A leucine, set in a loop just ahead of a short strand, marks the binding site on this ACT domain-containing protein from Pseudonocardiaceae. The binder is a nanobody, numbered sequentially along its chain. All structures and outcomes here are computed, not measured.

Target: MSITAFQVPAPRSSMLVRRRIATYFVGGVEQIPGLLEALGCLVHDLSVDVRDGVRESTMTCAVLIDAAEVEPLLNRLRDLTSVVSAELV

Starting nanobody: QVQLVESGGGLVQAGGSLRLSCAASERISDFIATGWFRQAPGKEREFVAAILAGGLLIDYADSVKGRFTISRDNNKNTISLQMNSLKPEDTAVYYCAASSSFSLSDYNDRFSHWGQGTQVTVSS

A model of the two together, with the target as the first chain:
């Protein structure tokens, strides 16, 4: 008997994935060092839009990281006091 | 509205040096991005150098790496461009620029404040 409908789970691995992350934060330029430190990895396509005193500021970047580390990374960003939200975009 | 005023341009022989300065009417540290662009006659404006992310990142165009150094002086509220080993192809009007936003993939679309420019001419 062969099992043709069984879906094999994706392997847990150091498979690198490219993700685009948007981080929405309160404050201005002074917040950027902490955001970059929390990312803890090489970033690409970095964009920042500072709106301090008017609305949330935005940092958008692309990262190439282990697929298993995507949610831990988002949670590190969300744990910062200045961060309103962090999400895949 | 922020005002940016460049100075330090002039005529210099190939191999020489010049230092450009840009004075800002608002505190330089309040901008997430500050930089220099240049435009030669008949060409599109091109990126030269930028201080980004509040000073954490510095980027240069490949054509000027190792010869040009961007810096800022928070006490004088200025941004400077030290240009060494100048070549005739560096001849252009140099513009100071600043913004509350930047994108590494598209510098020209993100800088919103521009100076009037200062001429740099490099003779052979």
């Amino acid at each position: 008997m062969s099992i043709t409908a069984f879906q094999v789970p994706a392997p847990r691995s150091s498979m690198l994935v490219r993700r685009r992350i948007a981080t929405y934060f309160v404050g201005g330029v002074e917040q950027i060092p902490g955001l970059l430190e929390a990312l803890g990895c090489l970033v690409h396509d970095l964009s920042v839009d500072v709106r301090d005193g008017v609305r949330e500021s935005t940092m958008t970047c692309a990262v190439l990281i282990d697929a298993a580390e995507v949610e831990p990374l988002l949670n590190r960003l969300r744990d910062l006091t200045s961060v309103v939200s962090a999400e895949l975009v | 509205q922020v005002q940016l005023v460049e100075s330090g341009g002039g005529l210099v022989q190939a191999g020489g040096s010049l230092r450009l300065s840009c004075a800002a009417s608002e505190r330089i540290s309040d901008f997430i991005a500050t930089g220099w662009f240049r435009q030669a006659p008949g060409k599109e404006r091109e990126f030269v150098a930028a201080i980004l992310a509040g000073g954490l990142l510095i980027d240069y165009a490949d054509s000027v790496k190792g010869r040009f150094t961007i810096s800022r002086d928070n006490n004088k509220n200025t941004i400077s461009l030290q240009m060494n080993s100048l070549k005739p192809e560096d001849t252009a009007v140099y513009y100071c620029a600043a913004s509350s936003s930047f994108s590494l993939s598209d510098y020209n679309d993100r800088f919103s404040h521009w100076g009037q420019g200062t001429q740099v001419t490099v003779s052979s």

The binder's CDR3 runs along the strand, with Ser100, Phe102 and Leu104 forming backbone hydrogen bonds to target Val50, Val48 and Leu46, respectively. CDR1 and CDR2 reach nearby helical residues. Each step edits the baseline, meaning the best binder so far.

Step 1 is Phe31→Leu/Ser101→Asn/Ser105→Arg. Phe31 in CDR1 grazes target Val29, Ser101 rests against target Asp49, and Ser105 has no lasting contact. These edits are expected to weaken the complex greatly. No reliable pose emerges to show which is responsible.

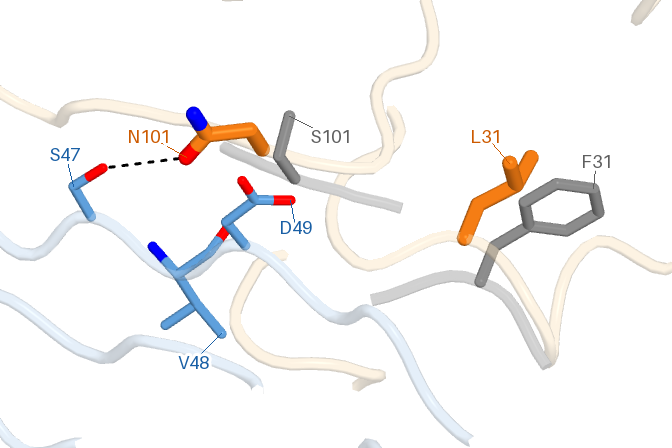
Ser101→Asn and Phe31→Leu with target Ser47, Val48 and Asp49; old side chains are gray, new ones orange and target residues blue. Only one of the repeated predictions is pictured each time, with dashes for its possible hydrogen bonds; the text goes by what most predictions agree on, which may be fewer bonds.

Step 2 is Ser29→Leu/Ile32→Val/Ser101→Val. In CDR1, Ser29 brushes target Val29, and Ile32 nestles among target Val29, Ile32, Val48 and Val50; Ser101 meets target Asp49. This variant is predicted to be a much weaker binder than the baseline. Its placement is uncertain, and the three effects cannot be separated.

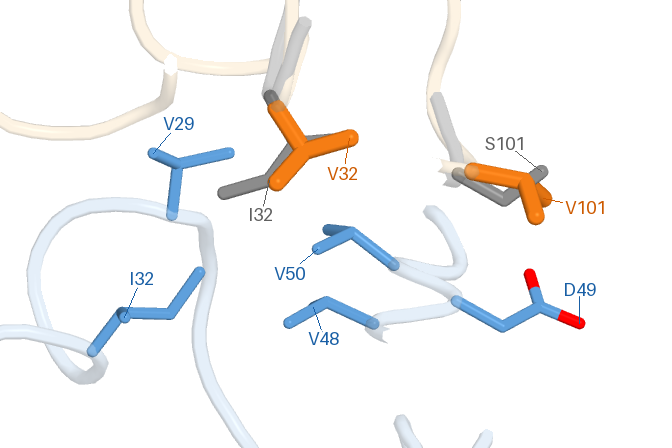
Ile32→Val and Ser101→Val with target Val29, Ile32 and Val48 through Val50.

Step 3, Phe102→Tyr/Ser105→Arg, changes a ring lying against target Leu46 and Val48, and a serine without a steady partner. Per the model, recognition is probably severely impaired. No dependable structure results; a hydroxyl may suit that nonpolar patch poorly, but the arginine could also be responsible.

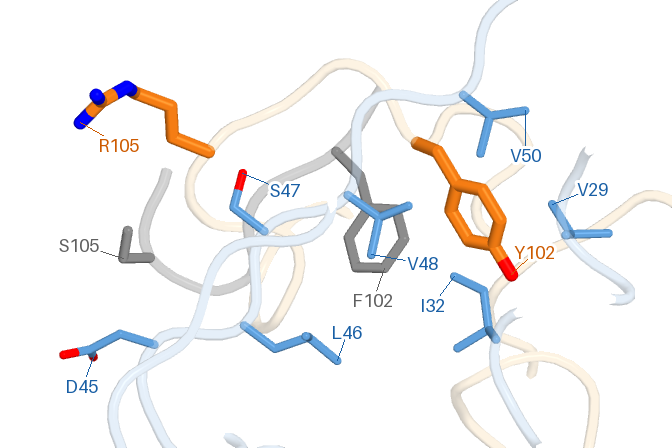
Phe102→Tyr/Ser105→Arg with target Asp45 through Val48.

Step 4, Ser101→Asp/Leu104→Met, alters the residues touching target Asp49 and Leu46. The target is predicted to be bound far worse than by the baseline. Repulsion between the new aspartate and target Asp49 is plausible, though there is no trustworthy pose to check.

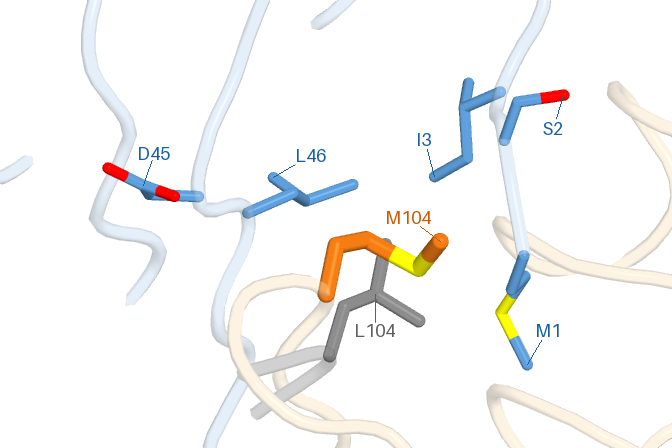
Leu104→Met with target Asp45 and Leu46.

Step 5 is Leu57→Thr/Leu104→Tyr. Both leucines meet target Leu46, Leu57 only faintly from CDR2. With these edits in place, the modelled binder falls far below the baseline. The complex is poorly defined, so crowding by tyrosine is only a guess.

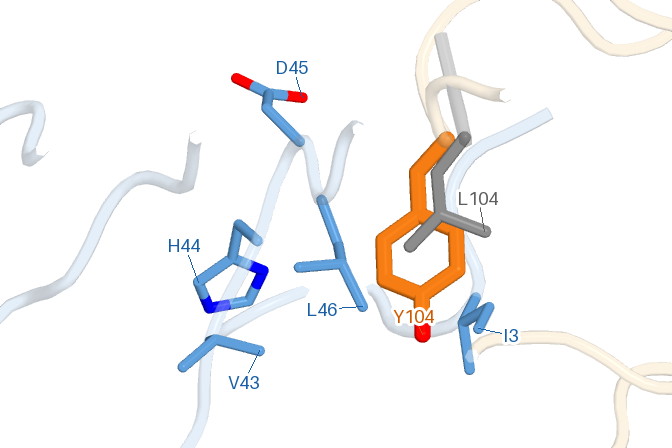
Leu104→Tyr with target Val43 through Leu46.

Step 6 is Leu57→Ile/Ser101→Lys/Phe102→Gly. Leu57 skims target Leu46, Ser101 touches target Asp49, and Phe102 covers target Leu46 and Val48. Predicted affinity worsens sharply, and no convincing pose remains. Glycine removes the ring and loosens the backbone, which may outweigh any attraction between lysine and target Asp49.

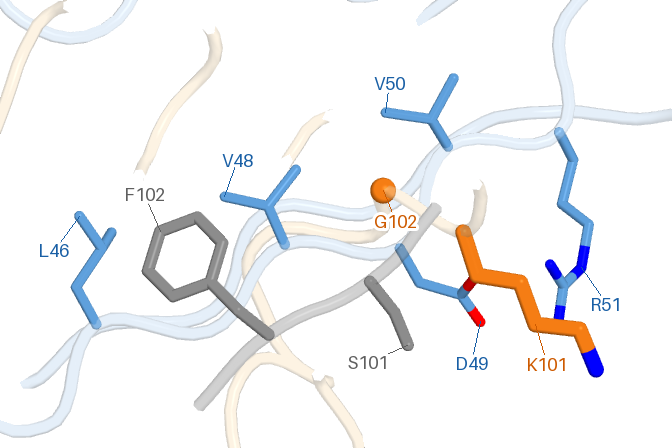
Phe102→Gly and Ser101→Lys, overlaid on the earlier pose, with target Leu46, Val48 and Asp49.

Step 7 is Leu56→Gln/Leu104→Trp. Leu56 in CDR2 leans on target Ile32 and Pro33, and Leu104 on target Leu46. The pair is expected to weaken the complex substantially. The geometry is unresolved; added polarity at 56 or bulk at 104 could be the cause.

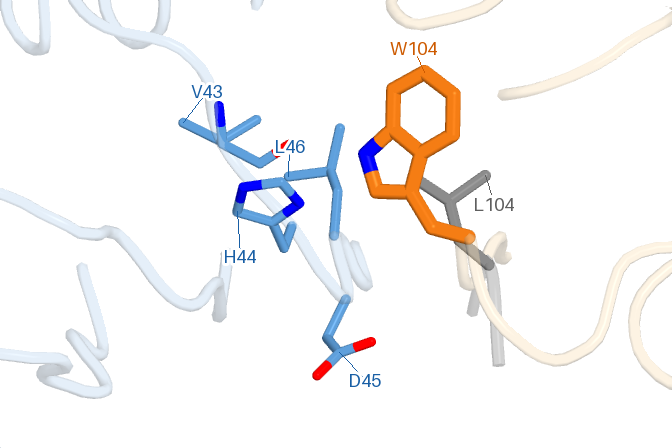
Leu104→Trp with target Val43 through Leu46.

Step 8 is Ile32→Val alone, trimming the CDR1 side chain that contacts target Val29, Ile32, Val48 and Val50. This variant is predicted to be a stronger binder and becomes the baseline. Valine keeps target Val48 and Val50 but releases the other two, and binder Leu56 leaves target Ile32. Lost contacts do not explain a gain, though the smaller residue may fit with less strain. The loss in step 2 therefore probably involves its other edits.

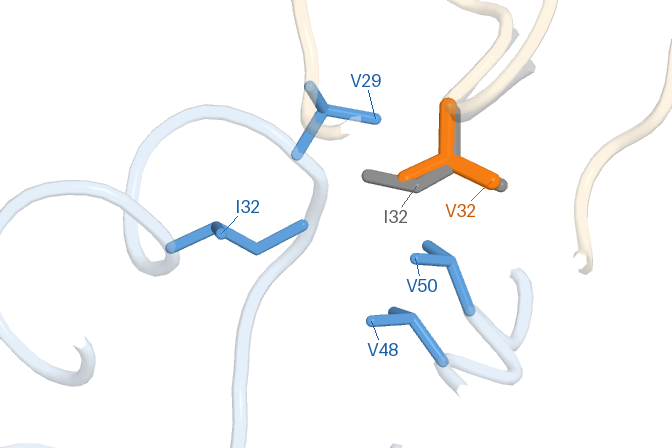
Ile32→Val with target Val29, Ile32, Val48 and Val50.

Step 9, Leu56→Phe/Leu104→Phe, replaces leucines resting on target Pro33 and Leu46. Per the model, recognition probably suffers greatly. Both rings preserve the old contacts, while Phe56 adds target Leu36 and Phe104 adds target Asp45. Nothing here clearly explains the loss: touching more residues need not mean fitting better.

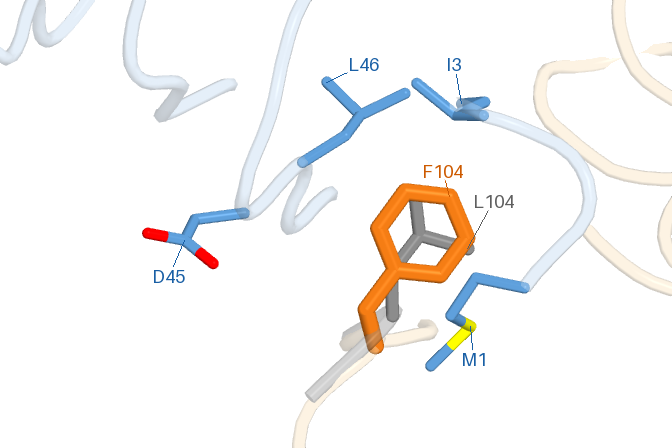
Leu104→Phe with target Met1, Ile3, Asp45 and Leu46.

Step 10 is Val32→Leu/Ser101→Asp. Val32 sits against target Val48 and Val50, and Ser101 against target Asp49. The target is expected to be bound far worse, with no reliable pose. Both variants carrying Asp101 fare badly, consistent with charge repulsion, but neither isolates it.

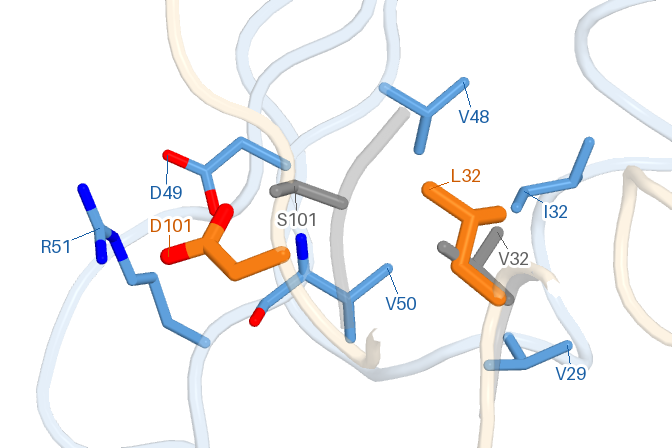
Val32→Leu/Ser101→Asp, overlaid on the earlier pose, with target Val48, Asp49 and Val50.

Step 11, Arg110→Leu, changes a CDR3 residue with no persistent target contact. With leucine in place, the modelled binder underperforms the baseline by a wide margin. Leucine also stays clear of the target, so contacts offer no explanation; an effect on loop shape is possible.

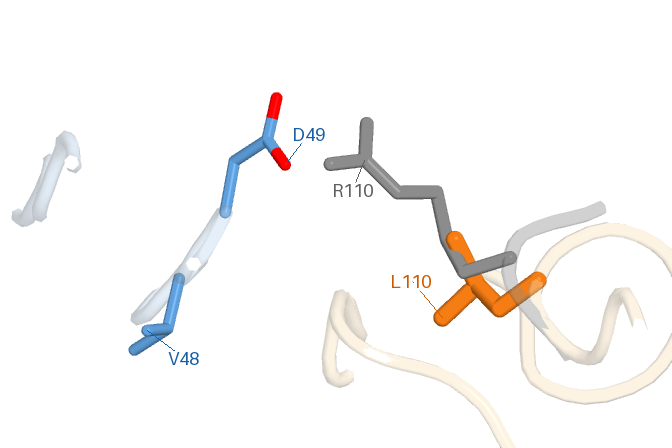
Arg110→Leu with target Val48 and Asp49.

Step 12 is Ser29→Thr/Ala53→Phe. Ser29 only brushes target Val29, and Ala53 in CDR2 hardly reaches target Ile32. Predicted affinity improves, and both edits carry forward. The binder shifts: Thr29 lies against target Val29 and forms a backbone hydrogen bond with it, while Phe53 takes over from Phe102 in covering target Leu46 and Val48. Binder Leu56 moves from target Pro33 to Leu36. Target Asp52 gains a salt bridge to binder Arg27, but also a like-charged neighbour, binder Asp30. The new hydrogen bond and nonpolar packing may both contribute.

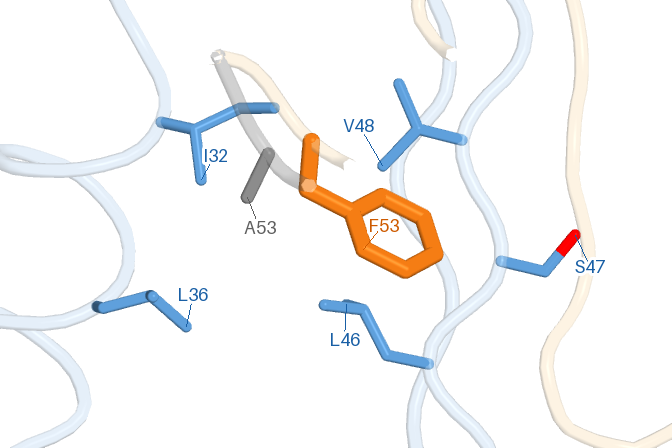
Ala53→Phe with target Ile32, Leu36, Leu46 and Val48.

Step 13 is Thr29→Val/Val32→Tyr/Ser100→Tyr. Thr29 and Ser100 bond to the backbone of target Val29 and Val50, and Val32 now touches target Val29, Val48 and Val50. The edits are expected to weaken the complex severely. No credible pose appears; tyrosine at 32 may be too large for that valine cluster.

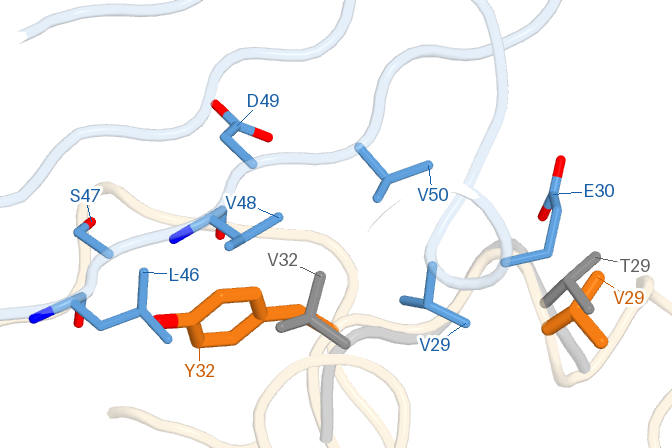
Val32→Tyr and Thr29→Val, overlaid on the earlier pose, with target Val29, Val48 and Val50.

Step 14, Ser103→Gln/Ser105→Asn, enlarges CDR3 serines now resting on target Ser47 and Asp45. This variant is predicted to be a far weaker binder. Gln103 keeps its partner, Asn105 loses its own, and binder Val32 parts from target Val50. The longer side chains may disturb how the loop sits.

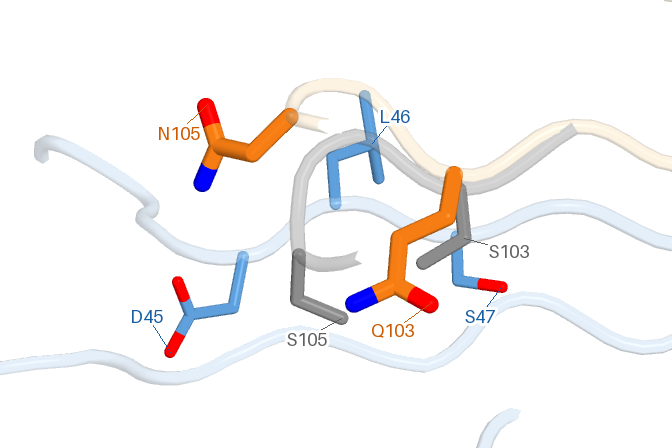
Ser103→Gln/Ser105→Asn with target Asp45, Leu46 and Ser47.

Step 15 is Asp30→Lys/Phe31→Leu in CDR1. Asp30 lies near target Asp52, and Phe31 grazes target Val29. Per the model, recognition is probably enhanced, and the pair joins the baseline. Lys30 contacts target Val50 and Asp52, Leu31 remains peripheral, and Thr29 loses its packing against target Val29. Relief of charge repulsion is the likeliest reason, although the lysine is not tested alone.

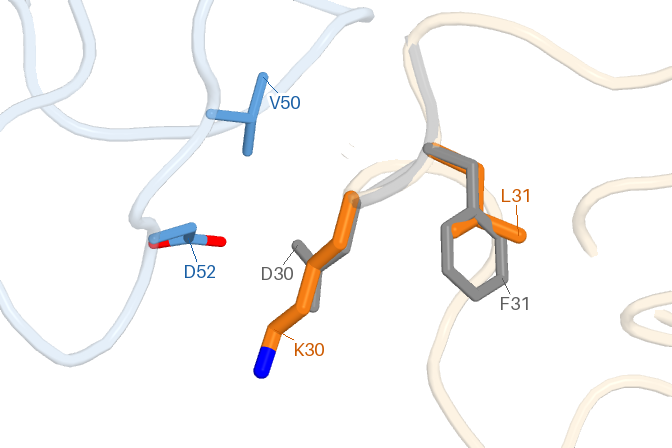
Asp30→Lys/Phe31→Leu with target Val50 and Asp52.

Step 16 is Ser100→Phe/Asp109→Glu/Arg110→Pro in CDR3. Only Ser100 engages the target, through its backbone bond to target Val50. The target is predicted to be bound better, so all three edits stay. Phe100 retains the bond and the others gain no steady partner, leaving the improvement unexplained. Proline might restrain the loop in a way that leucine at 110 cannot.

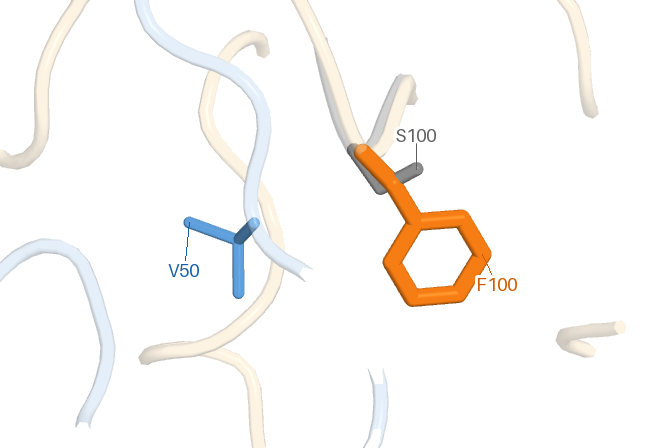
Ser100→Phe with target Val50.

Step 17 is Thr29→Asp/Val32→Lys. Thr29 bonds to the backbone of target Val29, and Val32 sits among target Val29, Val48 and Val50. With these charges in place, the modelled binder greatly underperforms the baseline. Its position is uncertain, but burying lysine among valines would probably be costly.

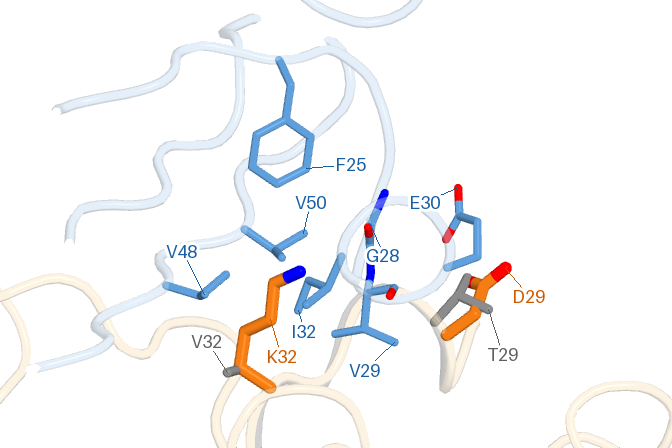
Thr29→Asp/Val32→Lys, overlaid on the earlier pose, with target Val29, Val48 and Val50.

Step 18, Leu104→Ser, changes a residue that meets target Leu46 through both packing and a backbone hydrogen bond. Predicted affinity worsens greatly. Serine keeps that bond and adds another to the same residue's backbone, but the packing disappears. The extra bond apparently cannot replace the hydrophobic contact.

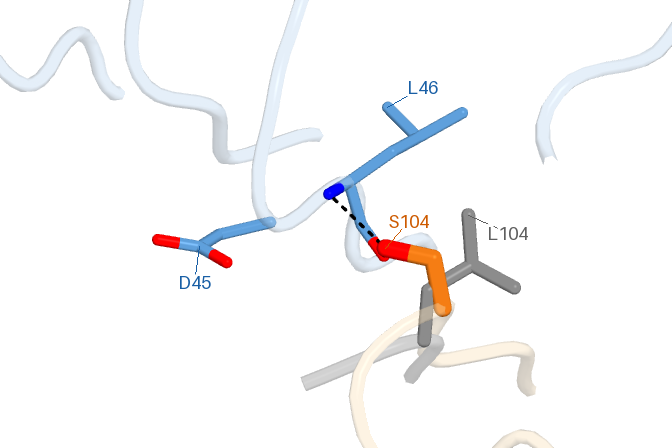
Leu104→Ser with target Asp45 and Leu46.

The best design is the one from step 16, predicted to bind far better than the start. It carries Ser29→Thr/Asp30→Lys/Phe31→Leu/Ile32→Val/Ala53→Phe/Ser100→Phe/Asp109→Glu/Arg110→Pro. Its interface is modelled with confidence and includes a salt bridge from Lys30 to target Asp52.

Final nanobody: QVQLVESGGGLVQAGGSLRLSCAASERITKLVATGWFRQAPGKEREFVAAILFGGLLIDYADSVKGRFTISRDNNKNTISLQMNSLKPEDTAVYYCAASFSFSLSDYNEPFSHWGQGTQVTVSS

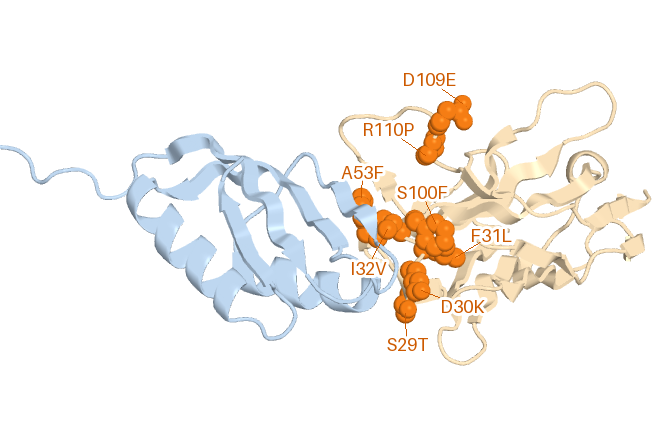
The final complex, with the target pale blue, the binder pale orange and changed side chains as orange spheres.

The predictions favor a binder whose backbone at 100, 102 and 104 pairs with target Val50, Val48 and Leu46, with a further backbone bond from position 29 to target Val29. Around these bonds they favor nonpolar side chains of the appropriate size: a compact valine at 32, leucine at 104 against target Leu46, and leucine at 56 against target Leu36. Phenylalanine at 53 over target Ile32, Leu46 and Val48, and lysine at 30 facing target Asp52, also appear helpful, though each arrives with a second edit.

The predictions disfavor serine at 104 and leucine at 110, each tested alone. Less certainly, the combined edits argue for keeping Phe102 and the small serines at 101, 103 and 105, and for avoiding bulk or charge at 32, aromatic rings at 104, and acidic side chains facing target Asp49 or Asp52.